Side-chain edits in a nanobody directed at prostaglandin E synthase 2

The target is prostaglandin E synthase 2 from Halothiobacillus.

Target sequence: MLTLYQFESCPFCWKVKSLLHFSKIPYTIVEVNPMNSKELEPLGLKKVPVLVDVEQVVSESSVVMDYINEHYAHLANDDTVPEWREWVDNTLVHYIPPIIYKDFGTAWQTFGQVLKPSGFGVMKRTMIRLAGSLAMSKSSQKKARERGISDAPTGLTEAVAHWVNDGLAGRTFHGGETPDLADLSVFGVFRSTDGLAAVSLAKASSPTFAKWYEQLKSMTASTAL

Starting nanobody, numbered sequentially along the chain: ELQLVESGGGLVQAGGSLTVSCAASGSVFLIYSMGWSRQAPGKERELVAEISFFGDTTYADTVKGRFTISRDNAKNTLYLQMNSLKPEDTAMYYCAAEAFDFFYGEPAEYWGQGTQVTVSG

A model of the two together, with the target as the first chain:
């Protein structure tokens, strides 16, 4: 039985979950307390995602995806997949936080979704939501500027065009008729914030992206346990 | 970046009291834990006390009952009240904070420069 240590709104966790869901691989979830990561202490780790397969402990989202693909999913991937996955991890993902945490009001809405599965009681969730909305609205803008992102909405729409034009390149999926690890990596990053401003912007910017996204959302809708 | 600056260290007699403080400043302030660690010459750095975002405190056994950690959110300041000081408490005292980014799902750890506490006696 596979166990995934995760934080529900984490884009790197959703890369892994998208592969598990697409491939219909059963797994159980340990929701990690985002404030202290105490559930990871017995494993000697601090970051999600972490996959446990009996005695095997696998960390880092791309390594976890490779492990799942090697041992369980067996999706075919072409020689361009590694470069797309690096682009996801090092570039694409960074456009999202300054959009969904743009200001206090936007961050307040985002935290309403982010904290729902957290396991905190109502009082603690409200305390985190208020403080987190103030902190993340400021820190997300600063972190984006440090990465050279001065206009995250424009950067995201250009990234979507890049994925559609150069990744999909007229195909239904990057993998052709079925998705590959590049598809699931791009999808997972967006899926982590489904229903929020970044996904709405991405879908509005490209009908092709919107169709690809909704197909993958449908194909990954089933959950393990 | 969150910046931590300690102050209040100094020389004190055994049995005496001292308060060290840590001022936090910067653009990131959602801190789910803050704490004090100390390092005596030739020894490993060790946790002394920690306070969570919700106010829950943890103390090393060697300081329980003698030290009190607290936080003033209005001043962005962390305090350590040290009573009944012993020569064994002599160390460089470091302020530390762990901040969590809710999108990336990983903690960022910040440390101050330290303040020397010397207990004579």

All structures and binding outcomes described here are computed predictions, not measurements.

1. The first variant carries F103I in CDR3. In the starting design, which is the initial running best, binder F103 lies against a hydrophobic patch formed by target P11, V93, I96, P97 and I100. The variant is predicted to underperform the running best by a wide margin. It cannot be placed reliably on the target, so its contacts are unknown. Isoleucine is also hydrophobic, which suggests that the patch needs the reach or flat face of the ring. F103 stays.

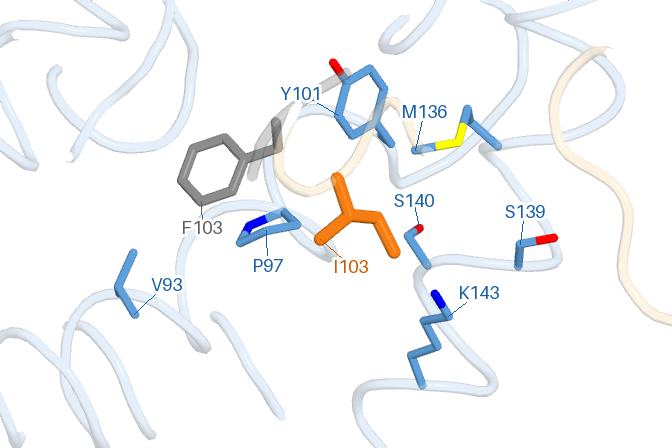
The F103I site, with the old side chain in gray, the new one in orange and target residues including V93, P97 and Y101 in blue. Here and below, any dashes link polar atoms that lie close in one sampled model; the discussion ignores those that don't recur across predictions.

2. E106Q removes the charge from a CDR3 glutamate that rests on target K47 and forms a salt bridge with it. The variant is expected to bind about as tightly as the running best. Glutamine still touches K47 without the bridge, and binder E1 is no longer near the like-charged target E146. The bridge probably adds little, as is common where water competes for charged groups. The edit is not kept.

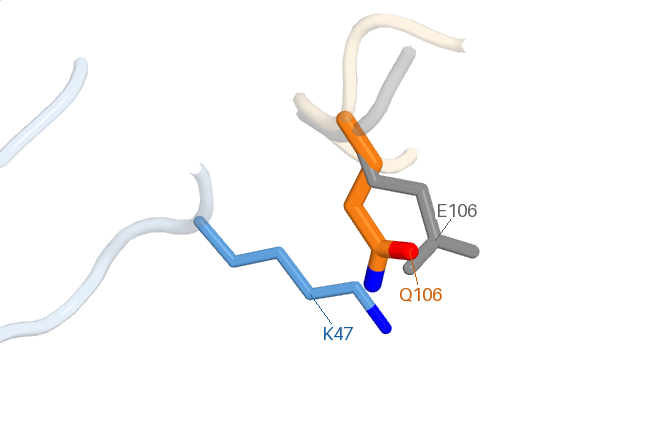
E106Q beside target K47.

3. F54M alters a CDR2 residue whose ring contacts target K124, M127 and I128 along a helix. The substitution reduces predicted affinity. No dependable bound structure emerges, but a flexible methionine plausibly covers this surface less well than a rigid ring. F54 is retained.

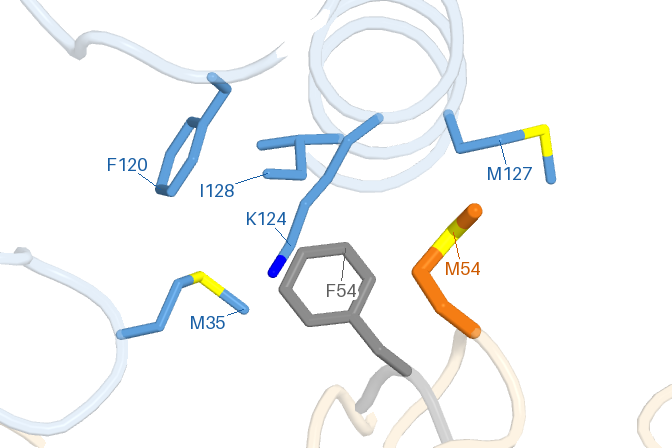
F54M with target M35, F120, K124, M127 and I128.

4. Y104W enlarges a CDR3 tyrosine that sits against target F12, V93, H94 and P97 and hydrogen-bonds to H94. Computed affinity is diminished relative to the running best. The variant's position on the target is uncertain, so any explanation is tentative: tryptophan lacks the hydroxyl and may be the wrong shape for the site. Y104 remains.

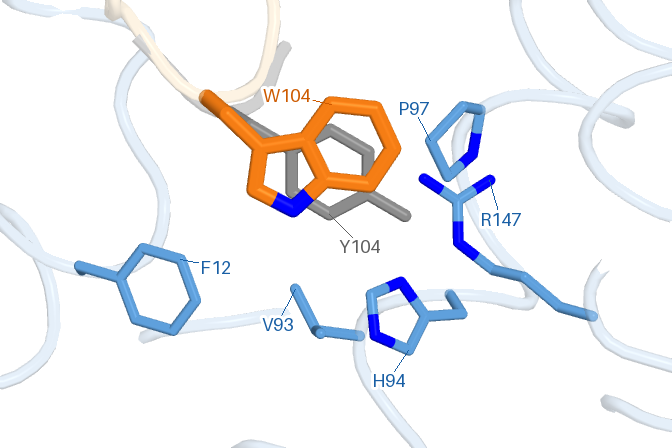
Y104W among target F12, V93, H94, P97 and R147.

5. G105A adds a methyl group to a CDR3 glycine that only grazes target K47 and V48. Grafting it onto the running best improves the modelled grip. A105 now contacts target F7 and C10, and binder E1 again loses its proximity to target E146. The methyl probably fills a small gap, and alanine may also restrict the loop's flexibility. This variant becomes the running best.

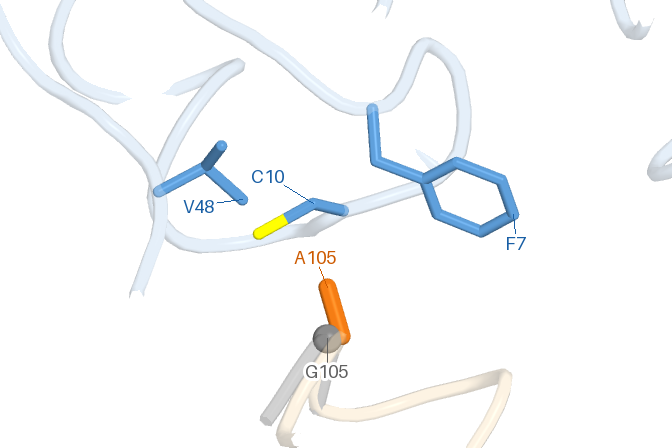
G105A with target F7, C10 and V48.

6. F100M replaces the CDR3 ring that leans on target P34. The edit is predicted to make the binder less sticky toward the target. Methionine still reaches P34. Elsewhere, binder Y32 gains a hydrogen bond to target N36 and binder F102 gains contact with target M35, while binder L30 loses target A131. These mixed changes do not clearly explain the result, although aromatic rings often stack well on proline. F100 is kept.

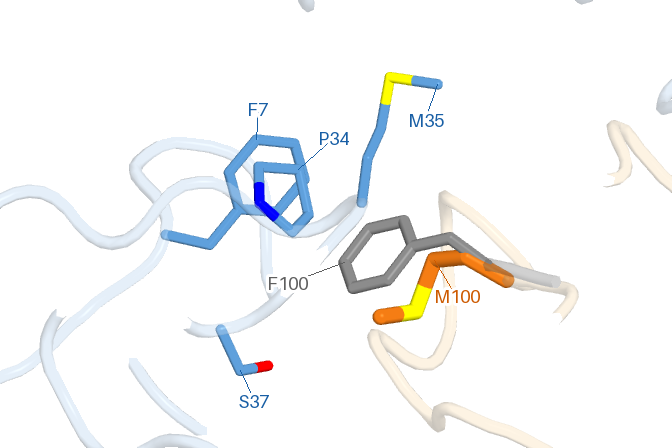
F100M with target F7, P34, M35 and S37.

7. F103L places leucine at the CDR3 position that covers target P11, V93, I96, P97 and I100. In the prediction, this binder falls far short of the running best, and its bound arrangement is unresolved. Leucine and isoleucine branch differently yet fare similarly, so the missing aromatic ring is a likelier cause than branching. The edit is dropped.

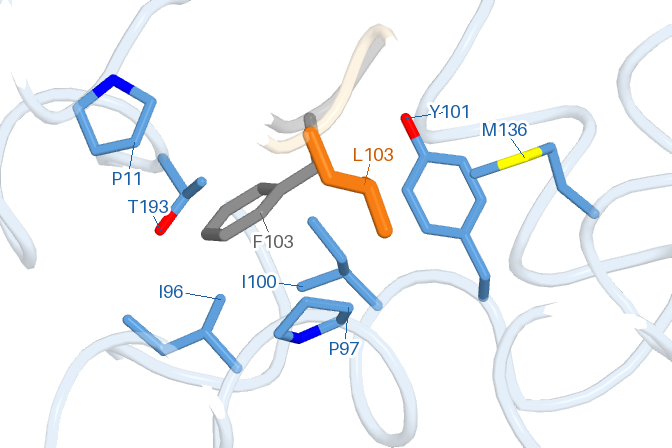
F103L with target residues including P11, I96, P97 and I100.

8. This variant combines V28L in CDR1 with F54D in CDR2. Binder V28 lightly brushes target A135 and S139, while F54 lies on target K124, M127 and I128. The variant is expected to bind less tightly than the running best. L28 makes only marginal contact with target L134 and A135. D54 forms a salt bridge with K124 but gives up the ring's packing, and the loss spreads: binder F53 leaves target M127 and A131, and binder L30 also leaves A131. A charge pair seems a poor exchange for this hydrophobic cover, although the variant does not separate the edits. Neither is carried forward.

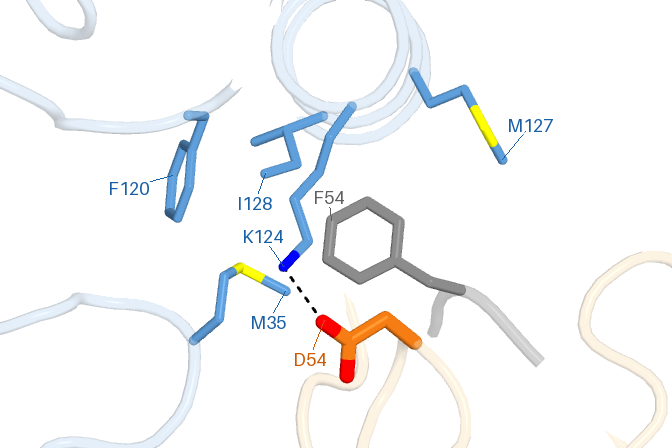
F54D with target residues including K124, M127 and I128.

9. F54Q puts a neutral polar side chain in place of the same ring on target K124, M127 and I128. The substitution lowers computed affinity. Glutamine only skims K124, binder F53 again loses target M127 and A131, and binder F29 loses its packing on target S139. Taken with the methionine and aspartate variants, this suggests that the F54 ring both covers the helix and helps seat its neighbour F53. The running best is unchanged.

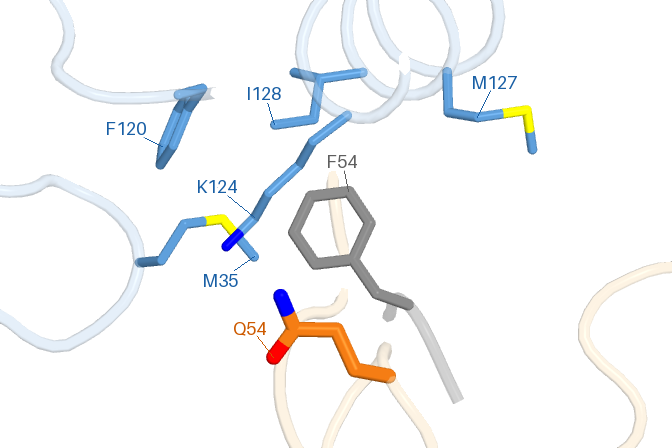
F54Q with target M35, F120, K124, M127 and I128.

10. F29L and Y32Q are made together in CDR1, where binder F29 contacts target S139 and K143 and binder Y32 contacts target M35. Predicted affinity improves over the running best. L29 sits loosely by target A135, S139 and K143, whereas Q32 keeps the M35 contact and adds a hydrogen bond to its backbone. The gain could come from that bond, from removing a bulky ring beside polar residues, or from both. The pair joins G105A in the running best.

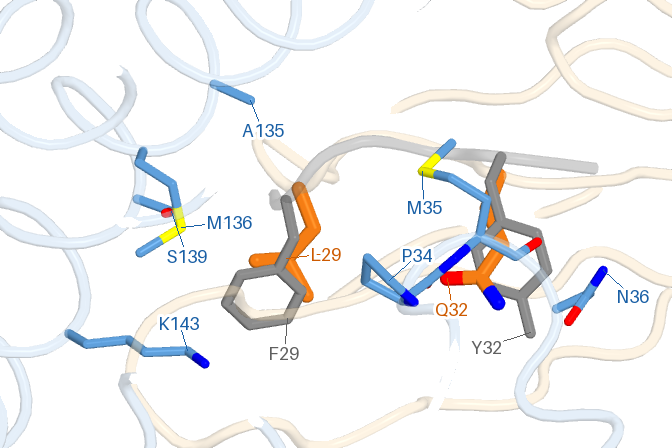
Y32Q and F29L with target residues including M35, N36, S139 and K143.

11. L30Y in CDR1 is paired with Y104R in CDR3. Binder L30 touches target M35 and A131, and Y104 rests on target F12, V93, H94 and P97, with a hydrogen bond to H94. Adding both edits greatly loosens the predicted grip, and no trustworthy complex is obtained. Tyrosine may crowd position 30, and arginine would bring a positive charge to a largely nonpolar site near target K143 and R147. The loss cannot be assigned to either edit alone, and both are discarded.

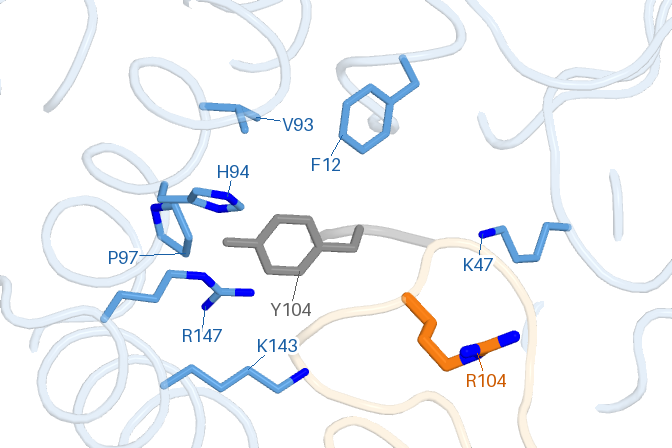
Y104R, with the variant laid onto the earlier design's pose, among target residues including F12, H94, K143 and R147.

12. F102V shrinks a CDR3 residue that spans target F7, P34, F111, I128 and M136. The edit leaves the binder less adherent in the model. Valine retains only F7 and F111. In CDR1, V28 shifts from target S139 to A135, and Q32 gains a hydrogen bond to the backbone of target P34. Valine is probably too short to fill this broad hydrophobic pocket, so F102 stays.

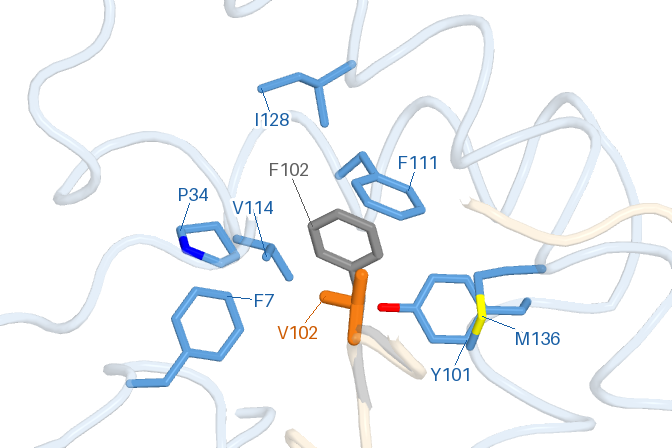
F102V with target residues including F7, P34, F111, I128 and M136.

13. Q32W introduces a large aromatic side chain where the CDR1 glutamine touches target M35 and hydrogen-bonds to its backbone. The binder is predicted to perform like the running best. Tryptophan loses the hydrogen bond but keeps M35 and extends to target F120 and I128. The added packing may offset the lost bond, and bulk alone appears to be no obstacle here. Q32 is retained.

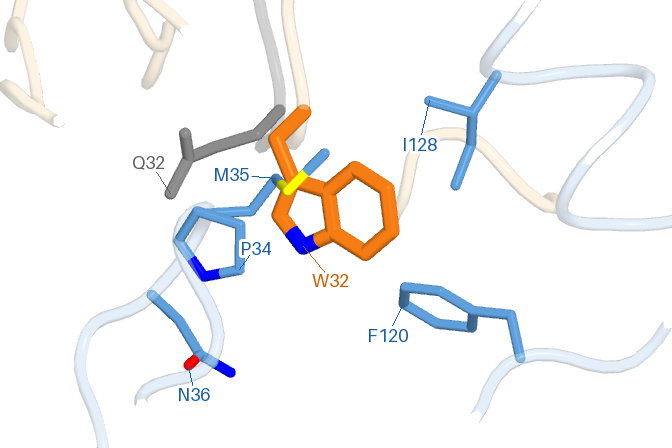
Q32W with target P34, M35, N36, F120 and I128.

14. V28L is now made alone, at a CDR1 valine that in the running best lies against target K138 and S139. The variant is computed to bind about as tightly as the running best. Leucine keeps these contacts and reaches target K142, while binder Q32 gains a hydrogen bond to the backbone of target P34. Extra contact with a flexible lysine is probably worth little. The result also points to F54D as the liability in variant 8, although the background has since changed. V28 remains.

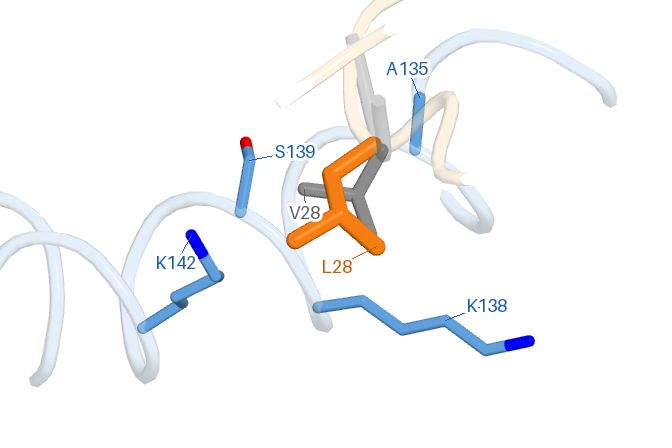
V28L with target A135, K138, S139 and K142.

15. P107V replaces a CDR3 proline that rests against target K46. The substitution enhances predicted affinity. Valine preserves the contact and adds a backbone-to-backbone hydrogen bond with K46. Proline has no amide hydrogen and constrains the chain, so its removal plausibly lets the backbones pair. Binder Q32 also rearranges, exchanging its hydrogen bond to target M35 for bonds to the P34 backbone and S37, and gaining contact with N36. Binder Y104 loses target V93, and binder E106 loses its salt bridge to target K47, consistent with that bridge being dispensable. The edit is kept.

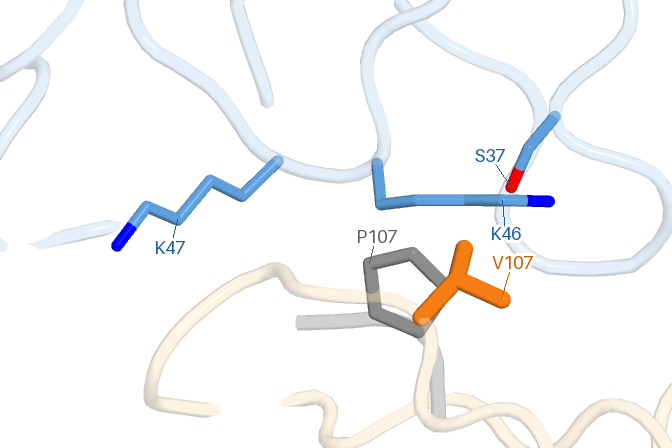
P107V with target S37, K46 and K47.

The best design overall carries F29L, Y32Q, G105A and P107V. It is predicted to bind far better than the starting design, and its interface is modelled with confidence.

Final sequence: ELQLVESGGGLVQAGGSLTVSCAASGSVLLIQSMGWSRQAPGKERELVAEISFFGDTTYADTVKGRFTISRDNAKNTLYLQMNSLKPEDTAMYYCAAEAFDFFYAEVAEYWGQGTQVTVSG

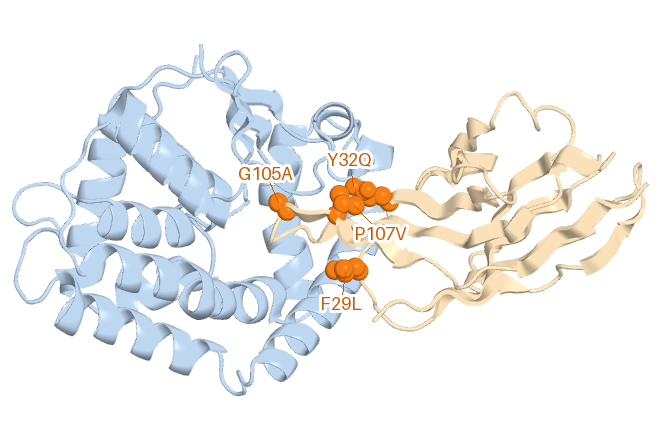
The whole final complex, with the target in pale blue, the binder in pale orange and the side chains that differ from the start as orange spheres.

The predictions favor a binder that lays aromatic rings on this target's hydrophobic surfaces. In CDR3, F103 covers the patch around target I96, P97 and I100 and is the most sensitive of the positions edited singly. Binder F102 fills the pocket lined by target F111, I128 and M136, binder F100 meets target F7 and P34, and binder Y104 both packs against and hydrogen-bonds to target H94. In CDR2, F54 works alongside F53 to cover the helix around target M127.

Around this core, the models favor alanine over glycine at binder position 105 and valine over proline at 107, whose backbones pair with target V48 and K46 respectively in the final complex. CDR1 is more permissive: L29 with Q32 is favored as a pair, position 32 also accepts tryptophan, and position 28 takes valine or leucine. Salt bridges from binder D101 to target K143, and from binder E98 and E109 to target K46, appear in the final model, but their contribution is untested.

The predictions argue against replacing the core rings with aliphatic, flexible or polar side chains, and against enlarging Y104 to tryptophan. They also give no support to trading hydrophobic packing for a salt bridge.